# Shaping a minibinder for a VOC family protein

Our target is a VOC family protein from Chitinophagaceae, and the sequence shown may be just one domain of it.

Target sequence: MKKLLVAAAFFLLAFLPPARAQKKPRINHIALSVAQLERSRVFYQEVIGLDTIPEPFHDGRHVWFAVGDAAHLHLIQNPPPIEIPSKNTHLCFSVADIKAFVATLQKRKIAFEDWPGKSGAITTRTDGIHQVYLKDPDGYWVEINDDYK

Starting design: SEDQQRLADLKRRLAAATTPAEKERILAQASQFSNEAIRRYVKENGFDALDYTDMSPDFKKLTDQIDRLMAEAQQ

Predicted starting complex, target first:
């Protein structure tokens, strides 16, 4: 009886499936500290074109946006000063029609530049993708390109 | 003005606050005030009137005062 139970337990362990490798992580969200929440909400919703989604805090200090199918942008109100990275650290959103996007920036008199910093210019990347750079209300750099999938 | 009275009330209440919970409530109220002020300004002037072309100096002064209040409440 005892030897049979030990043999059965060992046999059951030998038939356990191998541990499954974890799937690759995905971007869940990017969070930005912003000085004035509504100002940044207007920029990301009306200029960039993101849609707001529900957030759990309800304290007047958080706005969440959907980005693609599964990611978010989170705006979190914090007092200045806010540390702003150089242009090499930036958000990037792709749009289907960058010429239409740029025309909207021009109509609204929103400044934009190419990668080297030439005002009102568009960079054509060596792979044919077009890109522009602009600043949000806090000075964060944002790239818009036409690498839309 | 109603905005200056609201700012003064929040400043007075923050100066009298004795607990972190009181400061957190005042911070949330100051943030809501900022959001409402910006929303009114955009409704009256269009959203292009924020920092992009021409922002009213009086509006900038108000939002800077609210920002300083929020910073104080978070200390």
């Amino acid at each position: 009886m005892k030897k049979l139970l030990v043999a059965a337990a060992f046999f059951l362990l030998a038939f356990l499936p191998p541990a499954r490798a974890q799937k690759k992580p995905r971007i869940n969200h990017i969070a930005l500290s912003v000085a004035q929440l509504e100002r940044s909400r207007v920029f990301y919703q009306e200029v960039i074109g993101l849609d707001t989604i529900p957030e759990p805090f309800h304290d007047g200090r958080h706005v969440w946006f959907a980005v693609g199918d599964a990611a978010h942008l989170h705006l979190i109100q914090n007092p200045p000063p806010i540390e702003i990275p150089s242009k090499n650290t930036h958000l990037c959103f792709s749009v289907a029609d960058i010429k239409a996007f740029v025309a909207t920036l021009q109509k609204r008199k929103i400044a934009f530049e190419d990668w080297p910093g030439k005002s009102g210019a568009i960079t054509t990347r060596t792979d044919g993708i077009h890109q522009v750079y602009l600043k949000d209300p806090d000075g964060y750099w944002v790239e818009i390109n036409d690498d839309y999938k | 003005s109603e905005d200056q009275q609201r700012l003064a009330d929040l400043k007075r209440r923050l100066a009298a606050a004795t607990t972190p919970a009181e400061k957190e409530r005042i911070l949330a109220q100051a943030s809501q005030f900022s959001n409402e002020a910006i929303r009114r300004y955009v409704k009256e002037n269009g959203f292009d009137a924020l920092d992009y072309t021409d922002m009213s100096p009086d509006f900038k002064k108000l939002t800077d005062q609210i920002d300083r209040l929020m910073a104080e409440a978070q200390q």

The starting design is a helical minibinder of 75 residues, and it has no dependable placement on the target. The replacements fall in its second helix, its third helix and the loop between them. Every structure and every change in binding here comes from computation, not measurement. Each candidate is made from the best design so far, the incumbent, and compared with it.

## 1. Asp67 to Ser

The Asp67 to Ser variant of the binder is predicted to lose affinity. The replacement removes a negative charge from the third helix and leaves a small hydroxyl side chain. Neither design sits reliably on the target, so contacts cannot explain the loss. Asp67 stays.

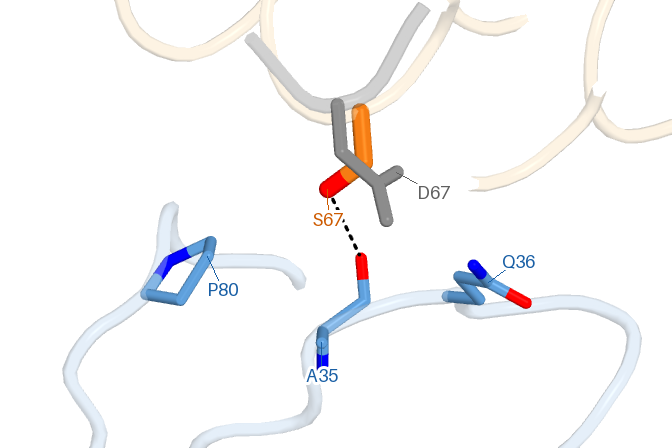
Binder Asp67 to Ser near target Ala35, Gln36 and Pro80, with the old side chain gray, the new one orange and the target's residues blue. In every panel, a dashed line is a polar contact in that particular model; a bond that most other predictions lack is treated as absent in the text.

## 2. Ser34 to Gln

The predicted effect of Ser34 to Gln is a large improvement in target engagement. The binder now has a credible pose, in which Gln34, on the second helix, rests against target Gln36. Glutamine reaches farther than serine and generally favors a helix more, and either property may help. This candidate becomes the incumbent.

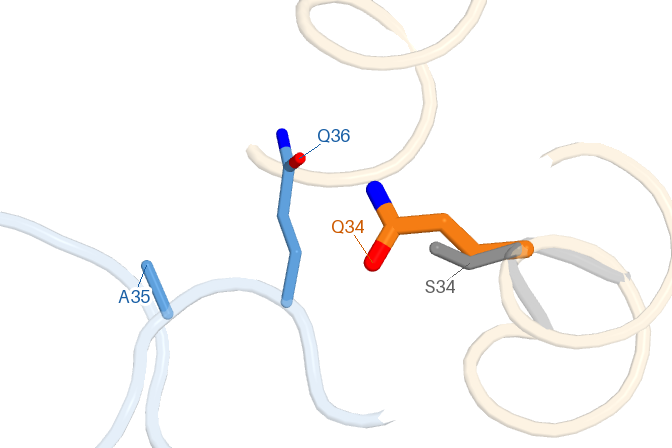
Binder Ser34 to Gln, beside target Ala35 and Gln36.

## 3. Ala28 to Glu

The Ala28 to Glu variant is expected to engage the target more strongly than the incumbent does. Ala28, in the second helix, lies against target Asp59. Glutamate keeps that contact but brings two negative charges close together, which is normally unfavorable. The contacts therefore offer no clear reason for the gain. Glu28 is carried forward.

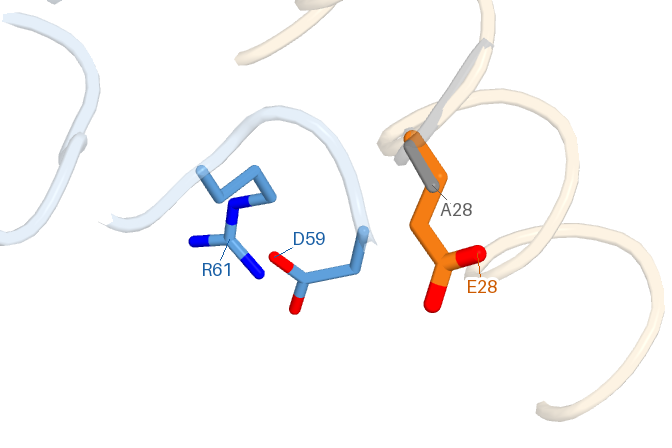
Binder Ala28 to Glu, with target Asp59 and Arg61.

## 4. Asn35 to Ser

The model suggests that Asn35 to Ser leaves affinity far lower than before. From the second helix, Asn35 hydrogen-bonds to the backbone of target Glu38 and Gly60 and also leans on Glu38. With serine, the binder has no settled placement. The shorter side chain probably cannot bridge these two parts of the target as the amide does. Asn35 stays.

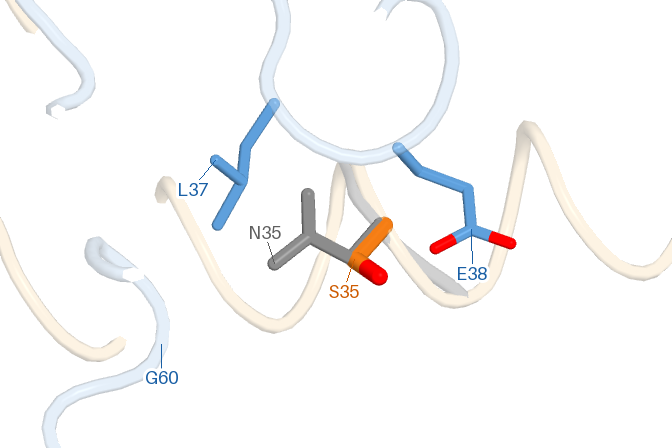
Binder Asn35 to Ser, overlaid on the earlier pose near target Leu37, Glu38 and Gly60.

## 5. Asp67 to Leu

Asp67 to Leu is predicted to leave the binder holding the target less tightly. In the incumbent, Asp67 hydrogen-bonds to target Gln36 and touches Pro80. Leucine packs against target Ala35 and Pro80, but its side chain cannot form a hydrogen bond. Elsewhere, binder Ile38 gains contact with target Gln36, and binder Met55 with target Arg39. The added packing apparently does not repay the lost polar contact, and Asp67 is kept.

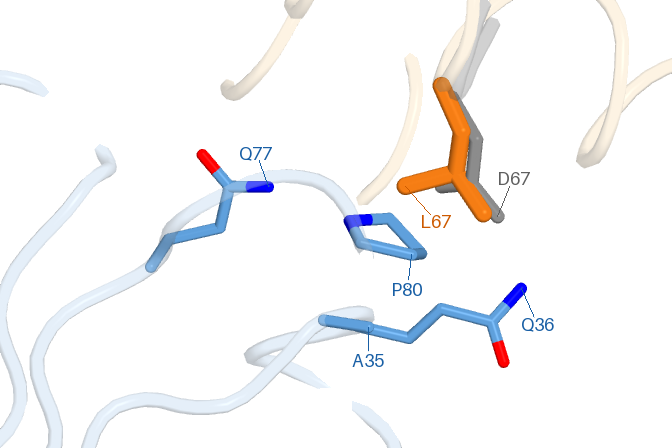
Binder Asp67 to Leu, among target Ala35, Gln36, Gln77 and Pro80.

## 6. Glu28 to Asp, Ile38 to Pro, Arg39 to Met, Ala71 to Val

With these replacements, the modelled hold on the target loosens sharply, and no dependable pose remains. In the incumbent, binder Ile38 lies against target Glu38 and Arg39, binder Arg39 forms a salt bridge with target Glu38, and binder Ala71 meets target Pro79. Proline tends to break a helix, and methionine cannot make a salt bridge. Both are plausible causes, but neither is separated from the changes at 28 and 71. None is kept.

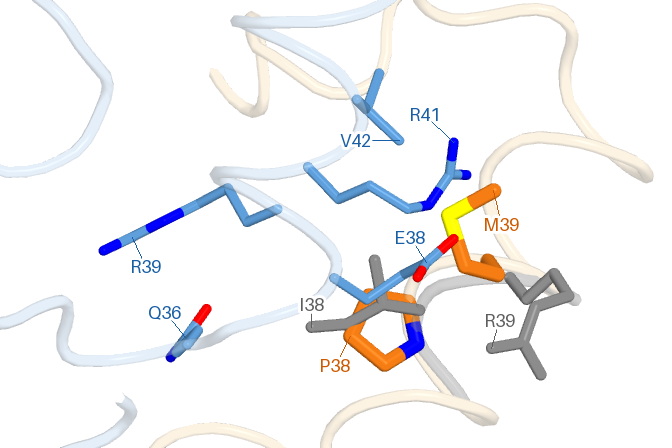
Binder Ile38 to Pro and Arg39 to Met, overlaid on the earlier pose near target Gln36, Glu38, Arg39, Arg41 and Val42.

## 7. Glu28 to Arg, Ser31 to Gly, Gln34 to Tyr, Phe47 to Leu

This variant is predicted to lose much of its affinity, and its placement becomes uncertain. Binder Ser31 had hydrogen-bonded to the backbone of target Gly60 and touched Arg61, while Phe47, in the binder's loop, lay against target Val42, Glu46 and Arg108. Glycine may destabilize the helix, tyrosine may crowd target Gln36, and leucine offers less surface than phenylalanine. Arginine at 28 looks complementary to target Asp59, but any benefit is hidden in this combination. The incumbent stands.

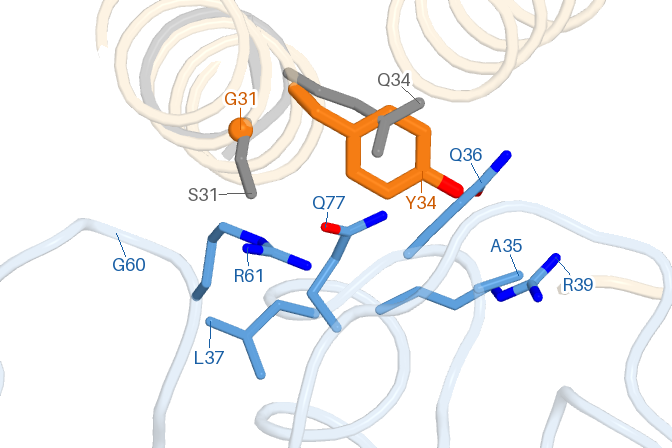
Binder Gln34 to Tyr and Ser31 to Gly, overlaid on the earlier pose near target Gln36, Gly60, Arg61 and their neighbors.

## 8. Glu28 to Gln, Ile38 to Gln, Leu50 to Phe, Ala71 to Asp

Computed target engagement is greatly reduced by this set, and the binder adopts a different pose. Binder Gln38 hydrogen-bonds to target Arg41 and Gln45, where isoleucine had packed against Glu38 and Arg39. Position 50 moves from target Arg39 and Val42 to Val42 and Phe43. Position 28 leaves target Asp59 and only grazes Pro54, and position 71 trades target Pro79 for His58. New hydrogen bonds need not mean a better interface, and the set is dropped.

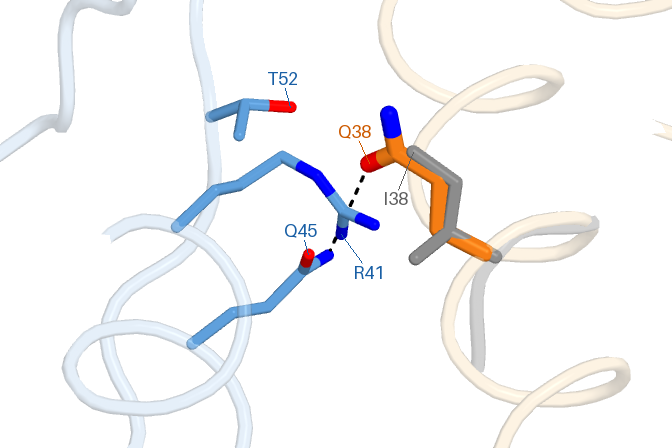
Binder Ile38 to Gln, with the old binder overlaid on the new pose near target Arg41, Gln45 and Thr52.

## 9. Asn35 to Arg

The Asn35 to Arg variant is expected to engage the target far less strongly than the incumbent does. As with serine, the binder no longer finds a reliable position. Arginine has hydrogen-bond donors to spare, but it is long and charged. Since a shorter and a longer side chain both fare badly, the target backbone at Glu38 and Gly60 seems to call for asparagine's particular reach and geometry. Asn35 remains.

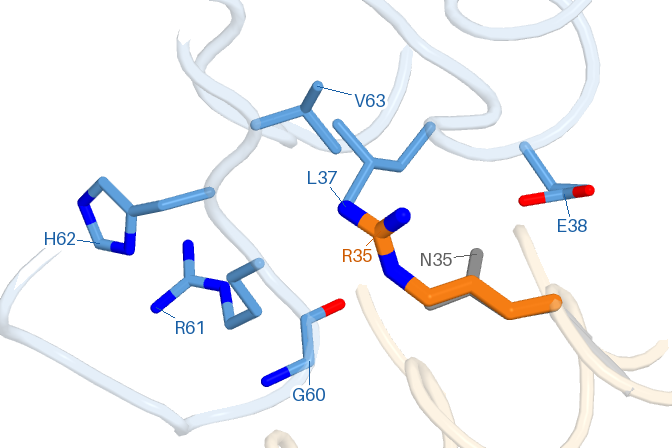
Binder Asn35 to Arg, overlaid on the earlier pose near target Leu37, Glu38, Gly60, Arg61, His62 and Val63.

## 10. Gln32 to Asp, Asn35 to Asp, Asp51 to Ala, Gln74 to Arg

The model suggests that these replacements leave affinity much lower, with no trustworthy pose. Binder Gln32 had only brushed target residues 58 to 60, Asp51 had no steady partner, and Gln74 touched target Pro79. Aspartate at 35 keeps asparagine's size but cannot donate a side-chain hydrogen bond. The new acids at 32 and 35 would also lie near target Asp59 and Glu38. These are reasonable suspects, though none is tested alone. The incumbent is unchanged.

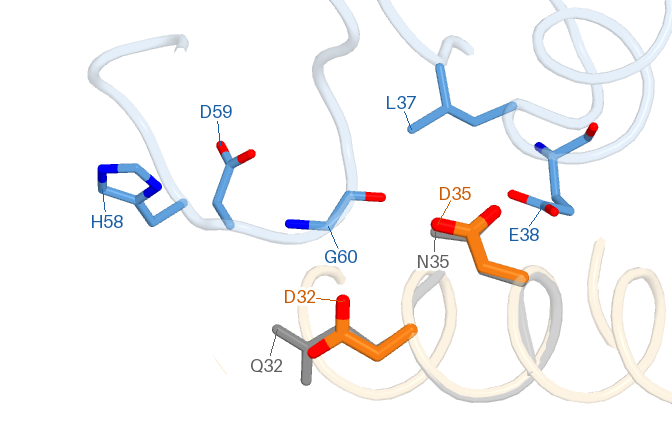
Binder Asn35 to Asp and Gln32 to Asp, overlaid on the earlier pose near target Leu37, Glu38, His58, Asp59 and Gly60.

## 11. Glu28 to Asp, Arg39 to Lys, Phe47 to Tyr, Gln74 to Leu

Together, these replacements are predicted to leave the binder attached far less tightly, and its pose is again unresolved. Several look conservative. Yet aspartate shortens the reach toward target Asp59, lysine changes the geometry available for the salt bridge to target Glu38, and tyrosine adds a hydroxyl to the ring beside target Val42. Leucine also removes a polar group near target Pro79. We cannot tell which matters most, and none is carried forward.

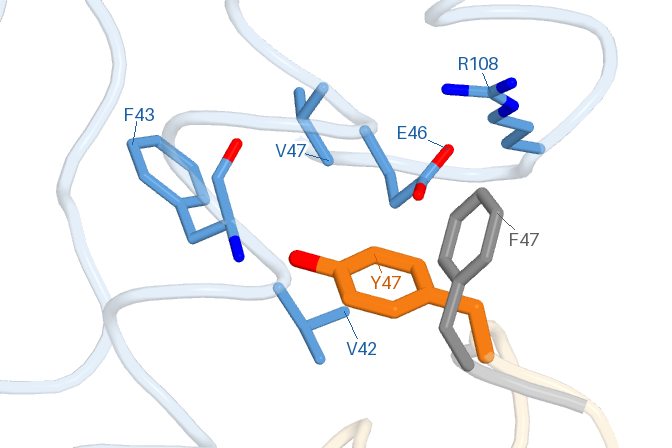
Binder Phe47 to Tyr, overlaid on the earlier pose near target Val42, Phe43, Glu46, Val47 and Arg108.

## 12. Ser31 to Ala, Gln32 to Lys, Ala49 to Val, Thr53 to Glu

With these replacements, the predicted hold on the target tightens, and the pose shifts. Binder Ala31 gives up serine's hydrogen bond but fits against target Gly60 and Arg61. Where glutamine made only glancing contact, Lys32 hydrogen-bonds to the backbone of target His58 and lies along Asp59 and Gly60, a reasonable setting for a positive charge. In the binder's loop, Val49 reaches target Phe43, whereas alanine had no steady contact. Position 53 has no steady partner before or after.

Elsewhere, binder Ile38 picks up target Gln36, and the backbone of binder Leu50 hydrogen-bonds to target Arg39. Binder Glu28 loses its close like-charge approach to target Asp59, although binder Arg39 acquires one with target Arg41. Binder Gln34 leaves target Gln36, and binder Asn35 loses its hydrogen bond to target Glu38. The gain belongs to the set as a whole, which becomes the incumbent.

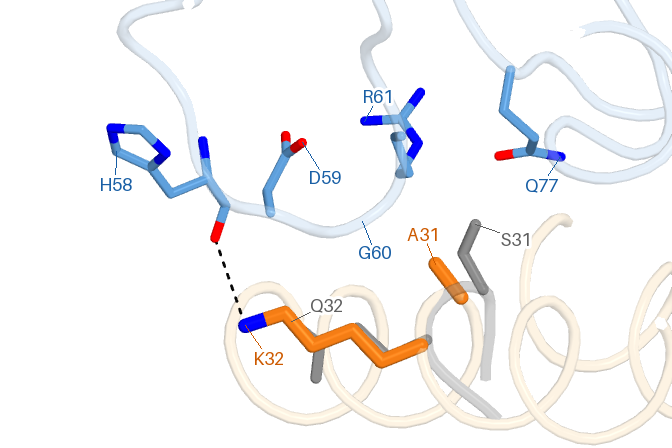
Binder Ser31 to Ala and Gln32 to Lys, with target His58, Asp59, Gly60, Arg61 and Gln77.

## 13. Glu28 to Met, Val49 to Thr, Leu50 to Phe, Asp67 to Glu

This variant suffers a large predicted loss of affinity. Binder Met28 and Glu67 keep the contacts of the residues they replace. Phe50 retains the backbone hydrogen bond and adds packing against target Val42, Phe43 and Val47, while binder Phe47 gains contact with target Val42 and Glu46. However, the more polar Thr49 leaves target Phe43 and only skims target Arg39. Binder Lys32 loses its contacts with target His58 and Asp59, and binder Asp48 loses a salt bridge to target Arg108. The extra packing may come at the expense of these polar links. The set is not kept.

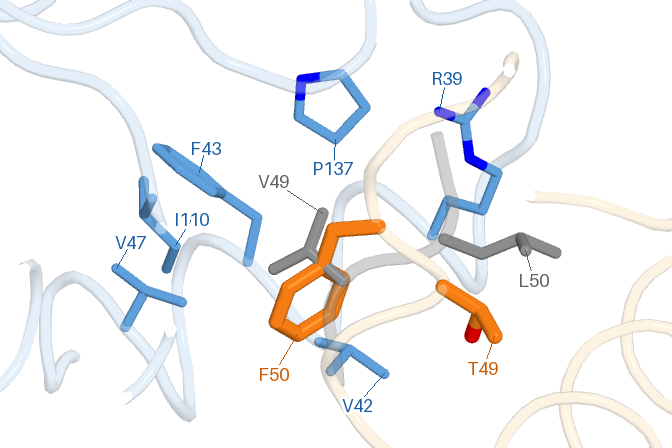
Binder Leu50 to Phe and Val49 to Thr, with target Arg39, Val42, Phe43, Val47, Ile110 and Pro137.

## 14. Glu28 to Gln

The computed effect of Glu28 to Gln is reduced target engagement. Both side chains rest on target Asp59, so the local contact does not explain it. Farther away, binder Val49 loses target Phe43, and binder Gln74 loses a hydrogen bond to target Arg61. The effect may therefore be indirect, through how the whole binder sits. Removing an acid beside another acid does not help here, and Glu28 stays.

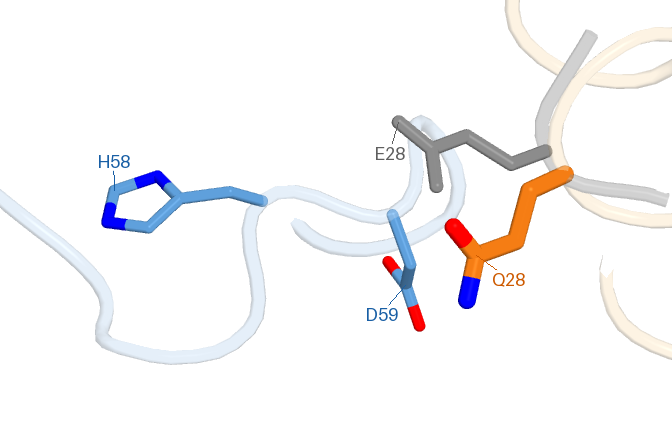
Binder Glu28 to Gln, beside target His58 and Asp59.

## 15. Ala31 to Gly, Lys32 to Glu, Asp48 to Gly, Val49 to Tyr

This variant is expected to engage the target much more weakly than the incumbent does, and it has no convincing placement. Glycine at 31 removes the methyl group facing target Gly60 and Arg61, and glutamate at 32 reverses the charge beside target Asp59. Glycine at 48 cannot form the salt bridge to target Arg108, and tyrosine at 49 may be too bulky beside target Phe43. Any of these could contribute, and all are discarded.

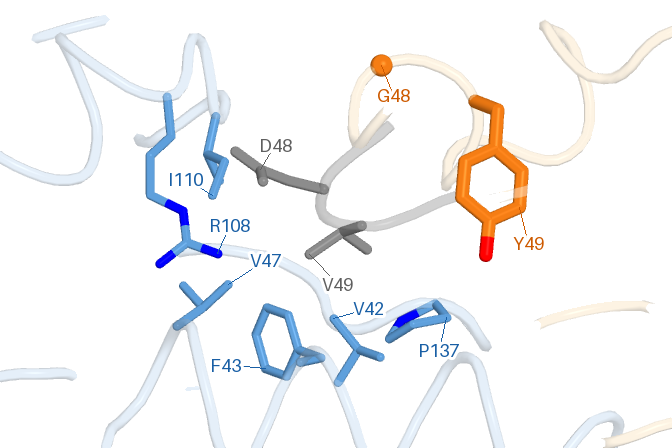
Binder Val49 to Tyr and Asp48 to Gly, overlaid on the earlier pose near target Val42, Phe43, Val47, Arg108, Ile110 and Pro137.

## 16. Ile38 to Tyr

The model suggests that Ile38 to Tyr leaves affinity far lower than before. Tyrosine still lies against target Glu38 and Arg39 but loses isoleucine's contact with Gln36. The hydrogen bonds from binder Leu50 to target Arg39 and from binder Asp67 to target Gln36 also disappear. The like-charge approach of binder Arg39 to target Arg41 is relieved, evidently without making up the difference. A large ring probably fits this spot poorly and disturbs the neighboring contacts. Ile38 stays.

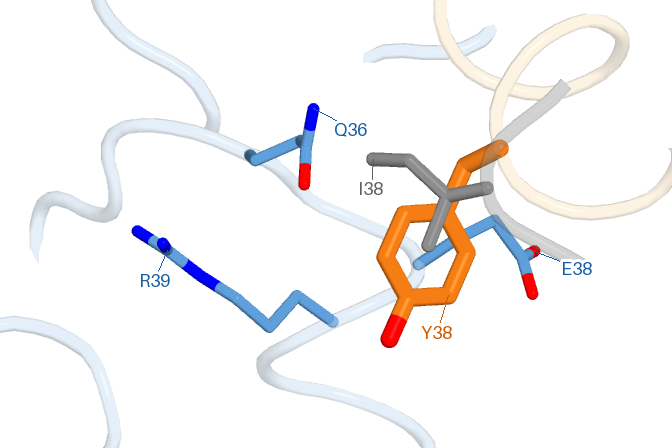
Binder Ile38 to Tyr, with target Gln36, Glu38 and Arg39.

## The overall best design

The best design is candidate 12. It carries Ala28 to Glu, Ser31 to Ala, Gln32 to Lys, Ser34 to Gln, Ala49 to Val and Thr53 to Glu. It is predicted to bind far better than the starting design, with a confidently modelled interface.

Final design: SEDQQRLADLKRRLAAATTPAEKERILEQAAKFQNEAIRRYVKENGFDVLDYEDMSPDFKKLTDQIDRLMAEAQQ

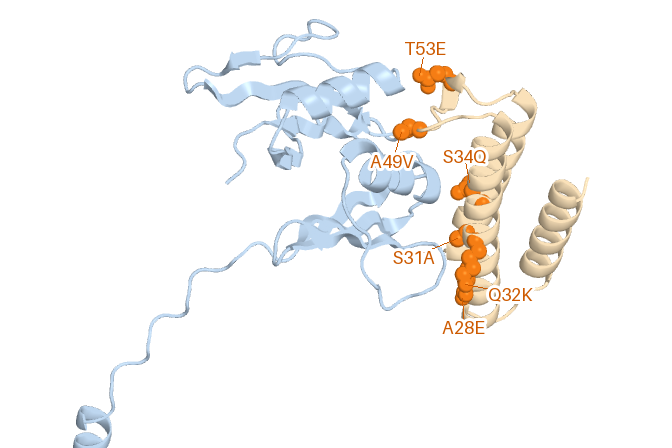
The whole final complex, with the target pale blue, the binder pale orange and the side chains that differ from the start as orange spheres.

## What this target wants from a binder

The predictions favor a second helix laid across two parts of the target, the loop from His58 to Arg61 and the stretch from Gln36 to Arg39. The clearest preferences on the binder are asparagine at 35, whose amide bonds to the backbone of target Gly60, and a compact hydrophobic isoleucine at 38. Glutamine at 34 and glutamate at 28 each improve predicted binding on their own, although Gln34 makes no steady contact in the final pose and the advantage of Glu28 is unexplained. Evidence from combined replacements also supports a small alanine at 31, lysine at 32 beside target Asp59, and arginine at 39 paired with target Glu38.

The binder's loop supplies an acid at 48 for target Arg108, a modest hydrophobic side chain at 49 for target Phe43, and the Leu50 backbone and Met55 for target Arg39. In the third helix, the predictions favor aspartate at 67, which hydrogen-bonds to target Gln36. Binder Met70, Ala71 and Gln74 extend that face to target Gln77, Pro79 and Arg61, respectively.

The predictions argue against serine or arginine at 35, tyrosine at 38, serine or leucine at 67, and glutamine at 28. Proline or glycine in the second helix, an acid at 32 and phenylalanine at 50 appear only in combinations that fare badly, so the case against each is less certain. Overall, the predictions favor closely fitting side chains that preserve the polar links to the target over added bulk.